Student: The target is a DUF4440 domain-containing protein from Gammaproteobacteria, and the site is a helical stretch with its neighboring loops and strands. The binder is an antibody Fv, numbered sequentially along each chain.

Target: MKISSNLSLMRKEWCNAFYTLNIEQLDYLEADWFFSTNGIKFMYKKNQLHKLSVLRGQDASAFSQHKRTESNVEVRELGNLAAVSGVAFIVTPQGSKQINFVESWIKINDSWKLQFQSFEGEG

Starting design: VH: QVQLVQSGAEVKKPGASVKVSCKAFGYIFTSTNIHWVRQAPGQGLEWVGWIDPGSGETNYAQKFQGRVTMTRDTSISTAYMELSRLRSDDTAVYYCARGALLDPYHPGFGYWGQGTMVTVSS VL: DIQMTQSPSSVSASVGDRVTIACRASQSIDYDLNWYQQRPGKAPQLLIYAADELVSGVPSRFSGSGSGTDFTLTINSLQPEDFATYYCQQMYDIPTTFGGGTKLEIK

Backbone model:
């Protein structure tokens, strides 16, 4: 199975946009129906972008001390669909956390869009 | 351990100003915003504003715009709130609180100062 | 501004009772609802964030629920130290706003 470097770049762009509170870039990279979930609570795109916009207005540097790295990343790409799974390791001033994740991406007009993220047990 | 320690009680006359201090211990002072919340006797909690200790940027509740000034001194990890043209209805306990993300999307006030009573009376 | 309305304004209950406190937002705040406990003469303490997530060290007799506009704080098996005033808070939009408080009085 061939791994798309274009998808890898879009994943990296999404993370950069998130940790720099680049709301406009997140909006571009996310499908209109985007959501994130821990299986119990759902964060839909409109609410996600609103919360991050409020955070940017309260503390534009909120994530400046956060570092995300990933391991065990597996990509399954077929046509216009891709699933990505792995482990994220997030270091913050308050401590560190490991998170198992699954993502779904879809290619629309030759542009990869993030459809949803699922992560274990955490809000 | 994180701790916020505030200056002592103040008694002021109407028209005066008061400046309350909030000294931070046990964390990087510039890593999170400091919020100010007041509580009149027997009343609920009212948000006054925040300061970003790193940049010095502030945001004030509309009710206090023009009367409140928030500053900080990073060399001594201390935030300040000054309220001018005091009125009797400014009588309240003034709290500082550390605003921090509890997870990537949910902020909260996990640490509070002990409060500073400001009494405005003739 | 998002207005937060708490009910009841006060409640009397006995040790061992189950107590429920309501908080309503004037518009949807998703699940961005915090609960604070304030004992007499003390600063507020954060109990619950994101509607139902207990802060570390908070006794399991406290629980939160709700999303959108309607939220509930429940105390199961009320203890004497639970005598306090409880406040909800939204941090969904600027400015952050608090409910008017609910005073819990122990009979």
């Amino acid at each position: 199975m061939k791994i798309s470097s274009n998808l890898s770049l879009m994943r990296k762009e999404w993370c950069n946009a998130f940790y720099t509170l680049n709301i406009e870039q997140l909006d571009y990279l996310e499908a209109d129906w985007f959501f994130s979930t821990n299986g119990i609570k759902f964060m839909y795109k409109k609410n996600q972008l609103h919360k991050l916009s409020v955070l940017r207005g309260q503390d534009a540097s909120a994530f400046s001390q956060h570092k995300r790295t990933e391991s065990n990343v597996e990509v399954r790409e077929l046509g216009n669909l891709a699933a990505v799974s792995g482990v994220a390791f997030i270091v913050t001033p308050q401590g560190s956390k490991q998170i198992n994740f699954v993502e779904s991406w879809i290619k629309i007009n030759d542009s990869w869009k993030l459809q949803f993220q699922s992560f274990e047990g955490e809000g | 351990q994180v701790q916020l320690v505030q200056s002592g009680a103040e008694v002021k006359k109407p028209g005066a100003s008061v400046k309350v201090s909030c000294k931070a211990f046990g964390y990087i002072f510039t890593s999170t915003n400091i919020h100010w919340v007041r509580q009149a006797p027997g009343q609920g909690l009212e948000w006054v504003g925040w300061i970003d200790p790193g940049s010095g940027e502030t945001n004030y509740a509309q009710k206090f715009q023009g009367r409140v000034t928030m500053t900080r001194d990073t060399s001594i990890s201390t935030a300040y709130m000054e309220l001018s043209r005091l009125r009797s209805d400014d009588t309240a306990v003034y709290y500082c609180a550390r605003g921090a993300l509890l997870d990537p999307y949910h902020p909260g006030f996990g640490y509070w100062g002990q409060g500073t009573m400001v009494t405005v009376s003739s | 501004d998002i207005q937060m309305t708490q009910s009841p304004s006060s409640v009397s209950a006995s040790v061992g009772d189950r107590v429920t406190i309501a908080c309503r937002a004037s518009q949807s705040i998703d699940y961005d609802l915090n609960w604070y406990q304030q004992r007499p003469g003390k600063a507020p303490q954060l109990l619950i964030y994101a509607a139902d997530e207990l802060v570390s060290g908070v006794p399991s007799r406290f629980s939160g629920s709700g999303s959108g506009t309607d939220f509930t704080l429940t105390i199961n098996s009320l203890q004497p130290e639970d005598f306090a005033t409880y406040y909800c808070q939204q941090m969904y939009d600027i400015p952050t706003t608090f409910g008017g408080g609910t005073k819990l009085e122990i009979k």

Tutor: All the structures and effects we discuss are predictions from a model, untested by experiment.

Student: Heavy N33, in CDR-H1, hydrogen bonds to the backbone of target Q58. What does N33Y do?

Tutor: It is computed to be unfavorable. The mutant has no reliable placement, so its contacts cannot tell us why.

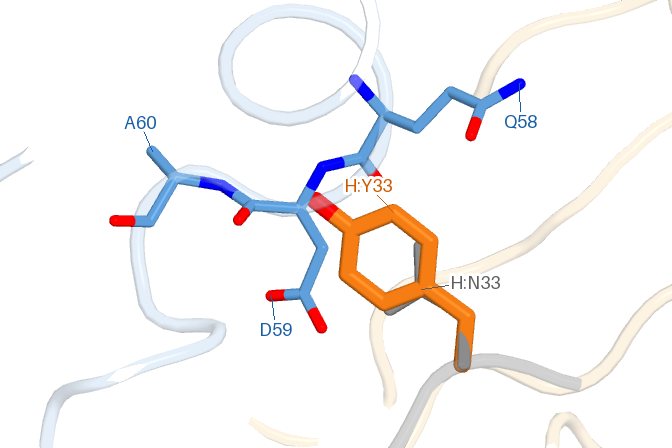
Heavy N33Y is overlaid on the earlier pose near target Q58 and D59, with the old side chain gray, the new one orange and target residues blue. Here and below, any dashes link polar atoms that lie close in one sampled model; the text follows the consensus of the predictions, so the two can differ.

Student: Light Y31, in CDR-L1, rests against target K41. How about Y31D?

Tutor: The modelled interface improves, making this mutant the current lead. The aspartate forms a salt bridge with target K51, probably reinforcing its acidic neighbors, light D30 and D32.

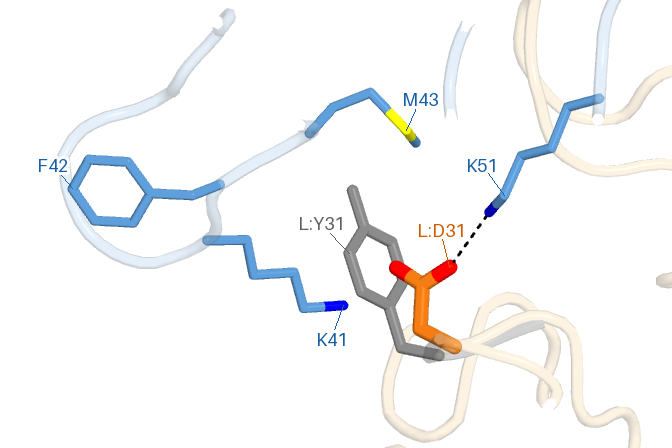
Light Y31D is shown with target K41 and K51.

Student: Light Y92, in CDR-L3, lies against target H50 and makes a backbone hydrogen bond to it. What happens with Y92F?

Tutor: The computed effect is neutral, so tyrosine stays. Both contacts survive, suggesting that the hydroxyl contributes little.

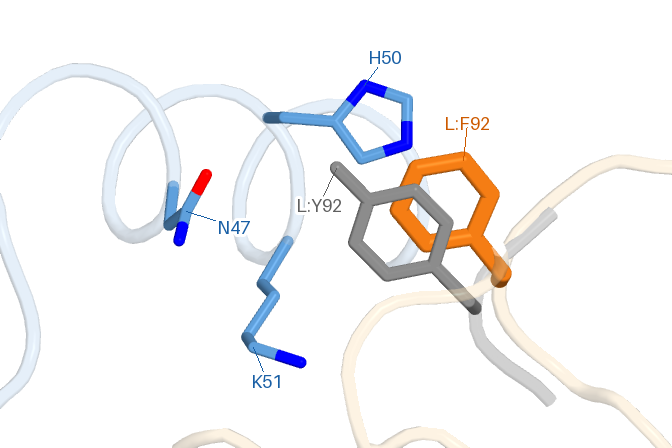
Light Y92F is shown with target N47, H50 and K51.

Student: Heavy D52, in CDR-H2, starts out near target D59 but has no stable contact. And D52N?

Tutor: That is computed to be favorable and joins the lead. Asparagine hydrogen bonds to the backbone of target Q58, and removing the charge probably eases repulsion from D59.

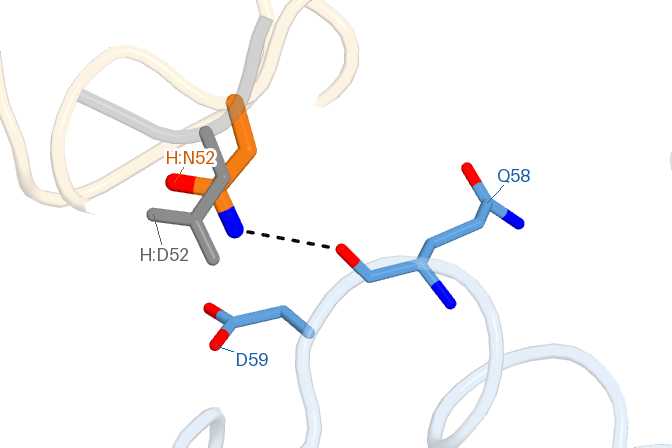
Heavy D52N appears beside target Q58 and D59.

Student: Heavy T32, in CDR-H1, has no lasting partner on the target. What does T32R do?

Tutor: The modelled interface improves, and we carry it forward. Arginine forms a salt bridge with target D59 and leans on A62. Heavy S31 gains contact with target Q65, and heavy N33 with D59, while light D30 and D32 lose some packing. The charge pair may anchor CDR-H1 to this target loop.

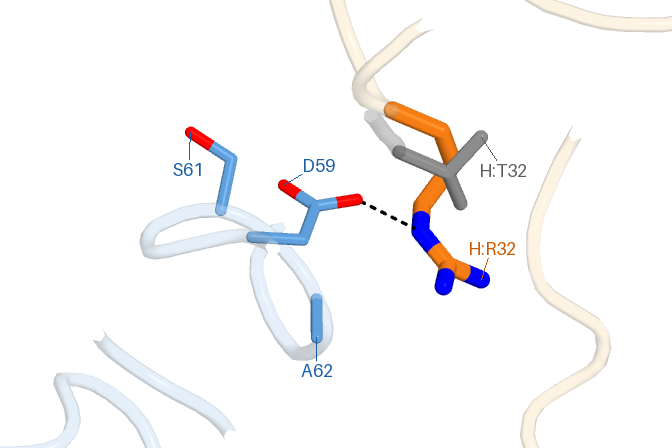
Heavy T32R is shown with target D59 and A62, with the old binder overlaid on the new pose.

Student: Heavy H106, in CDR-H3, only grazes target K51. What about H106L?

Tutor: The modelled interface deteriorates sharply. Leucine packs against K51, but light D30 loses its bonds to target K51 and N47, and heavy L101 leaves target A62. A hydrophobic group may disturb the polar network around the lysine.

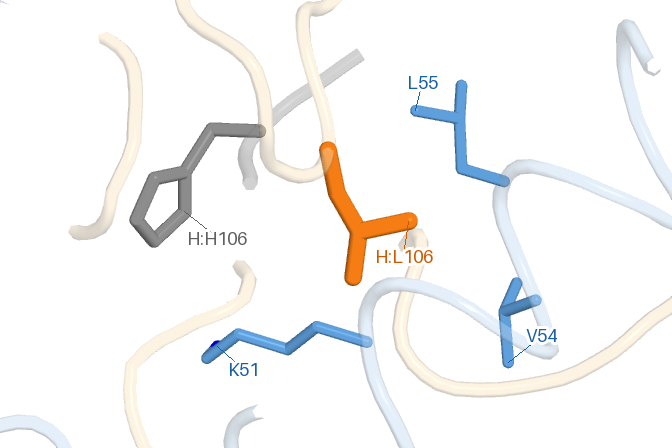
Heavy H106L appears with target K51, V54 and L55.

Student: Heavy R32 pairs with target D59 and touches A62. How does R32N compare?

Tutor: It is computed to be unfavorable. Asparagine holds no stable contact, and heavy S31 and N33 lose target Q65 and D59, respectively. The light chain regains a few contacts, but apparently these cannot replace arginine's reach and charge.

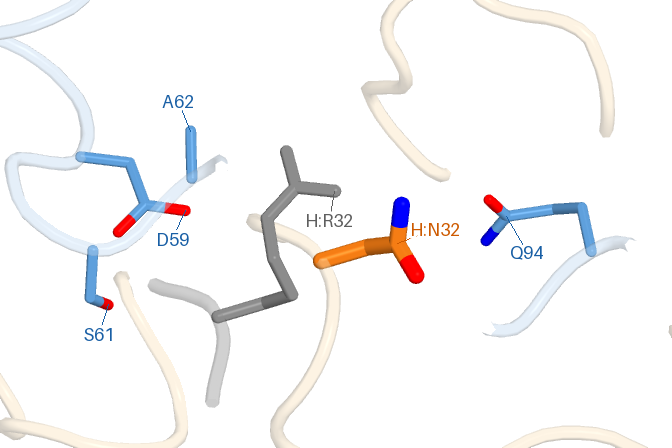
Heavy R32N is shown with target D59 and A62.

Student: Light I94, in CDR-L3, sits against target G57 and Q58. What follows from I94Y?

Tutor: The modelled interface deteriorates. Tyrosine keeps that packing and hydrogen bonds to both backbones, so its own contacts do not explain the result. Heavy P107 loses contact with target L55, which may reflect the cost of fitting a larger ring.

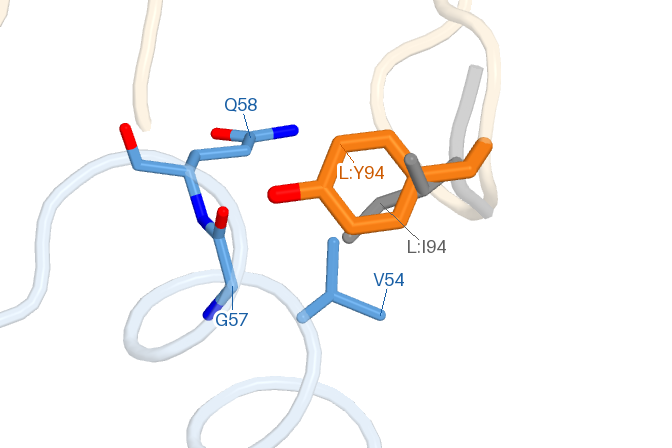
Light I94Y appears beside target G57 and Q58.

Student: In the current lead, heavy N33 hydrogen bonds to target Q58 and D59 and packs against the latter. What about N33D?

Tutor: It is computed to be strongly unfavorable. Aspartate merely brushes Q58, heavy R32 loses target D59 and A62, and heavy S31 loses target Q65. An acid cannot donate the amide's hydrogen bond and probably repels D59.

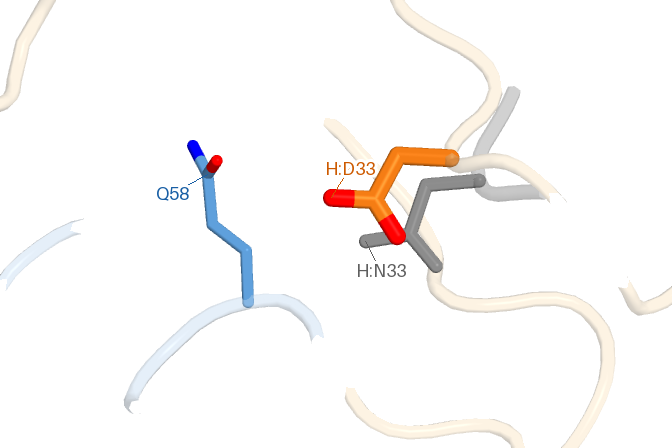
Heavy N33D is shown with target Q58, with the old binder overlaid on the new pose.

Student: Heavy P104, in CDR-H3, nestles against target F18 and F63. And P104G?

Tutor: The modelled interface deteriorates greatly, with no dependable pose to inspect. Plausibly, glycine gives up both the nonpolar ring and the stiffness that proline lends the loop.

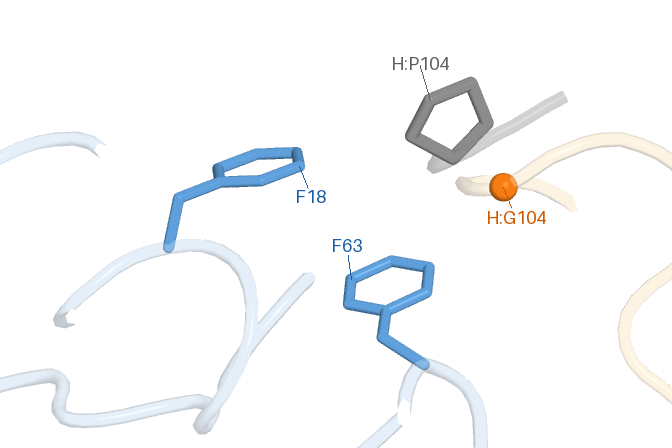
Heavy P104G is shown with target F18 and F63.

Student: Returning to heavy R32 and its contacts with target D59 and A62, what does R32Y do?

Tutor: The computed effect is very unfavorable. Tyrosine touches target P93 instead. Like asparagine, it cannot form the salt bridge, which suggests that size is no substitute for positive charge.

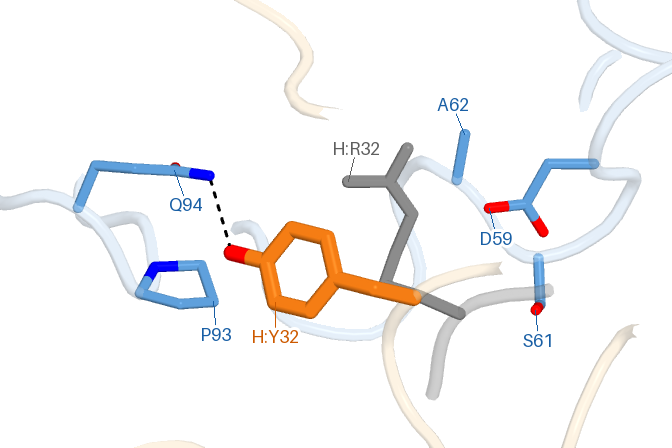
Heavy R32Y appears with target D59, A62 and P93.

Student: Heavy S31, in CDR-H1, touches target Q65. How does S31T fare?

Tutor: The modelled interface is essentially unchanged, and serine stays. Threonine keeps that contact, so its extra methyl seems tolerated, although heavy P107 loses target L55.

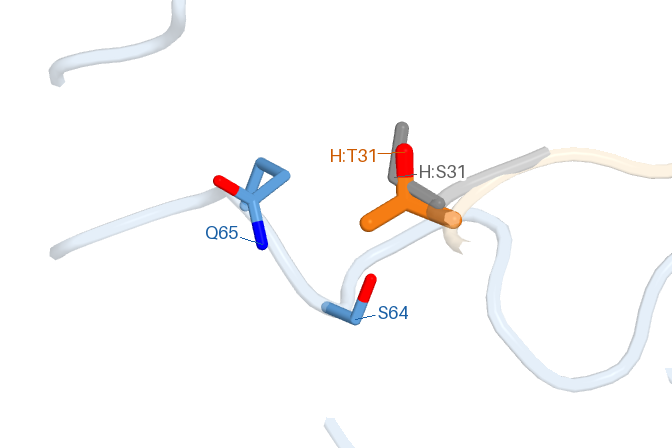
Heavy S31T is shown beside target S64 and Q65.

Student: What if heavy N33, with its hydrogen bonds to target Q58 and D59, takes the mutation N33L?

Tutor: That is computed to be unfavorable. The pose shifts, leucine rests on Q58 without either bond, and heavy S31 and R32 lose their target contacts. With tyrosine and aspartate also faring worse, this position seems to suit a small, neutral hydrogen bond donor.

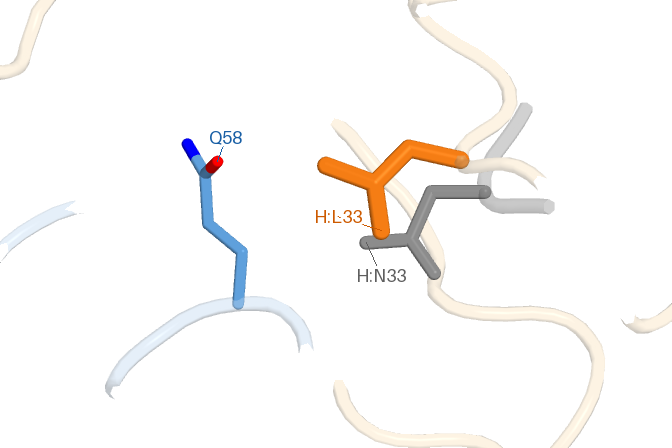
Heavy N33L appears with target Q58, with the old binder overlaid on the new pose.

Student: Heavy L101, in CDR-H3, lies against target L55, A62 and F63. What about L101K?

Tutor: The modelled interface deteriorates markedly. Lysine hydrogen bonds to target H66 and touches Q94, while light I94 loses target Q58. Those polar contacts probably cannot repay leaving the hydrophobic patch.

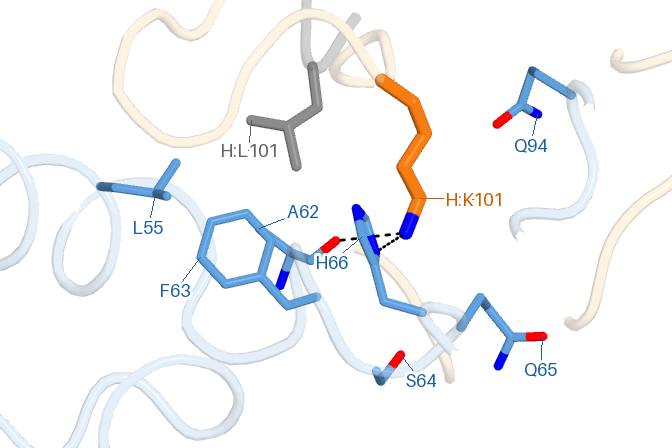
Heavy L101K is shown with target L55, F63, H66 and Q94.

Student: Heavy G99, also in CDR-H3, makes no consistent contact. What does G99L do?

Tutor: It is computed to be favorable and enters the lead. Leucine only skims target Q58 and D59, and heavy R32 gains packing against D59. Such modest contacts explain little, though leucine may fill space or steady the loop.

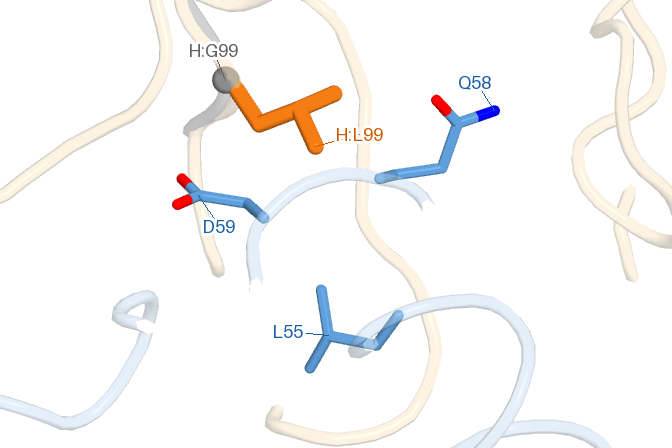
Heavy G99L appears near target L55, Q58 and D59.

Student: Light Y92 still has its packing and backbone hydrogen bond with target H50. How about Y92T?

Tutor: The computed effect is neutral, so the lead stands. Threonine keeps the backbone bond and trades the packing for another hydrogen bond to H50, apparently an even exchange.

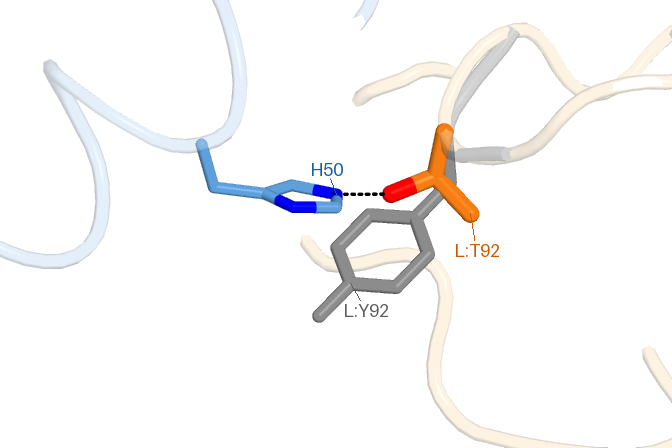
Light Y92T is shown with target H50.

Student: Heavy N59, in CDR-H2, just reaches target G57. And N59Q?

Tutor: The modelled interface holds about level, and asparagine stays. Glutamine makes the same faint contact, so the added length seems to offer nothing.

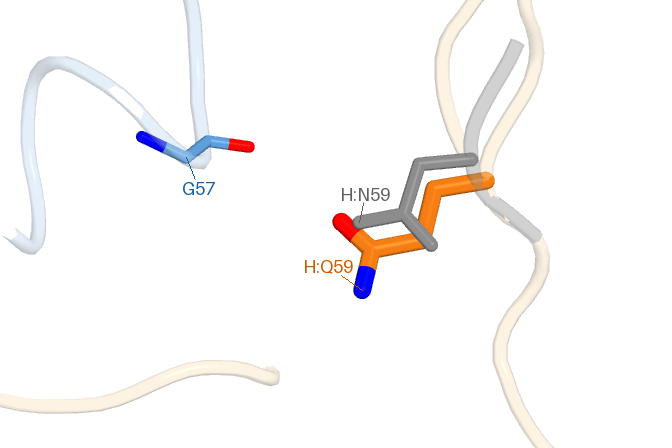
Heavy N59Q appears beside target G57.

Student: Which design comes out best overall?

Tutor: The one carrying light Y31D with heavy D52N, T32R and G99L. It is computed to be far more favorable than the start, and its interface is predicted with confidence.

Final design: VH: QVQLVQSGAEVKKPGASVKVSCKAFGYIFTSRNIHWVRQAPGQGLEWVGWINPGSGETNYAQKFQGRVTMTRDTSISTAYMELSRLRSDDTAVYYCARLALLDPYHPGFGYWGQGTMVTVSS VL: DIQMTQSPSSVSASVGDRVTIACRASQSIDDDLNWYQQRPGKAPQLLIYAADELVSGVPSRFSGSGSGTDFTLTINSLQPEDFATYYCQQMYDIPTTFGGGTKLEIK

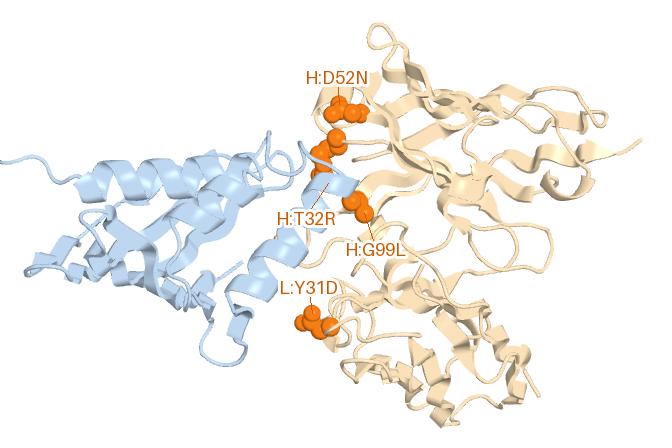
The final complex has the target in pale blue and the binder in pale orange, with side chains that differ from the start as orange spheres.

Student: So what does this target want from a binder?

Tutor: The predictions favor a hydrophobic center supplied by heavy L101, P104, Y105 and P107, together covering target F18, M43, L52, L55 and F63. Around it they favor complementary charges: light D30, D31 and D32 for target K51, light D52 and E53 for target K41, and heavy R32 for target D59. Near target G57 through D59, they prefer neutral asparagines at heavy 33 and 52, leucine over glycine at heavy 99, and isoleucine over tyrosine at light 94. Light 92, heavy 31 and heavy 59 tolerate the substitutions tried.

They argue against acids near target D59, bulky replacements for heavy N33, a charge at heavy 101, glycine at heavy 104 and leucine at heavy 106. An added hydrogen bond or packing contact is no assurance of a better predicted interface when contacts elsewhere are lost.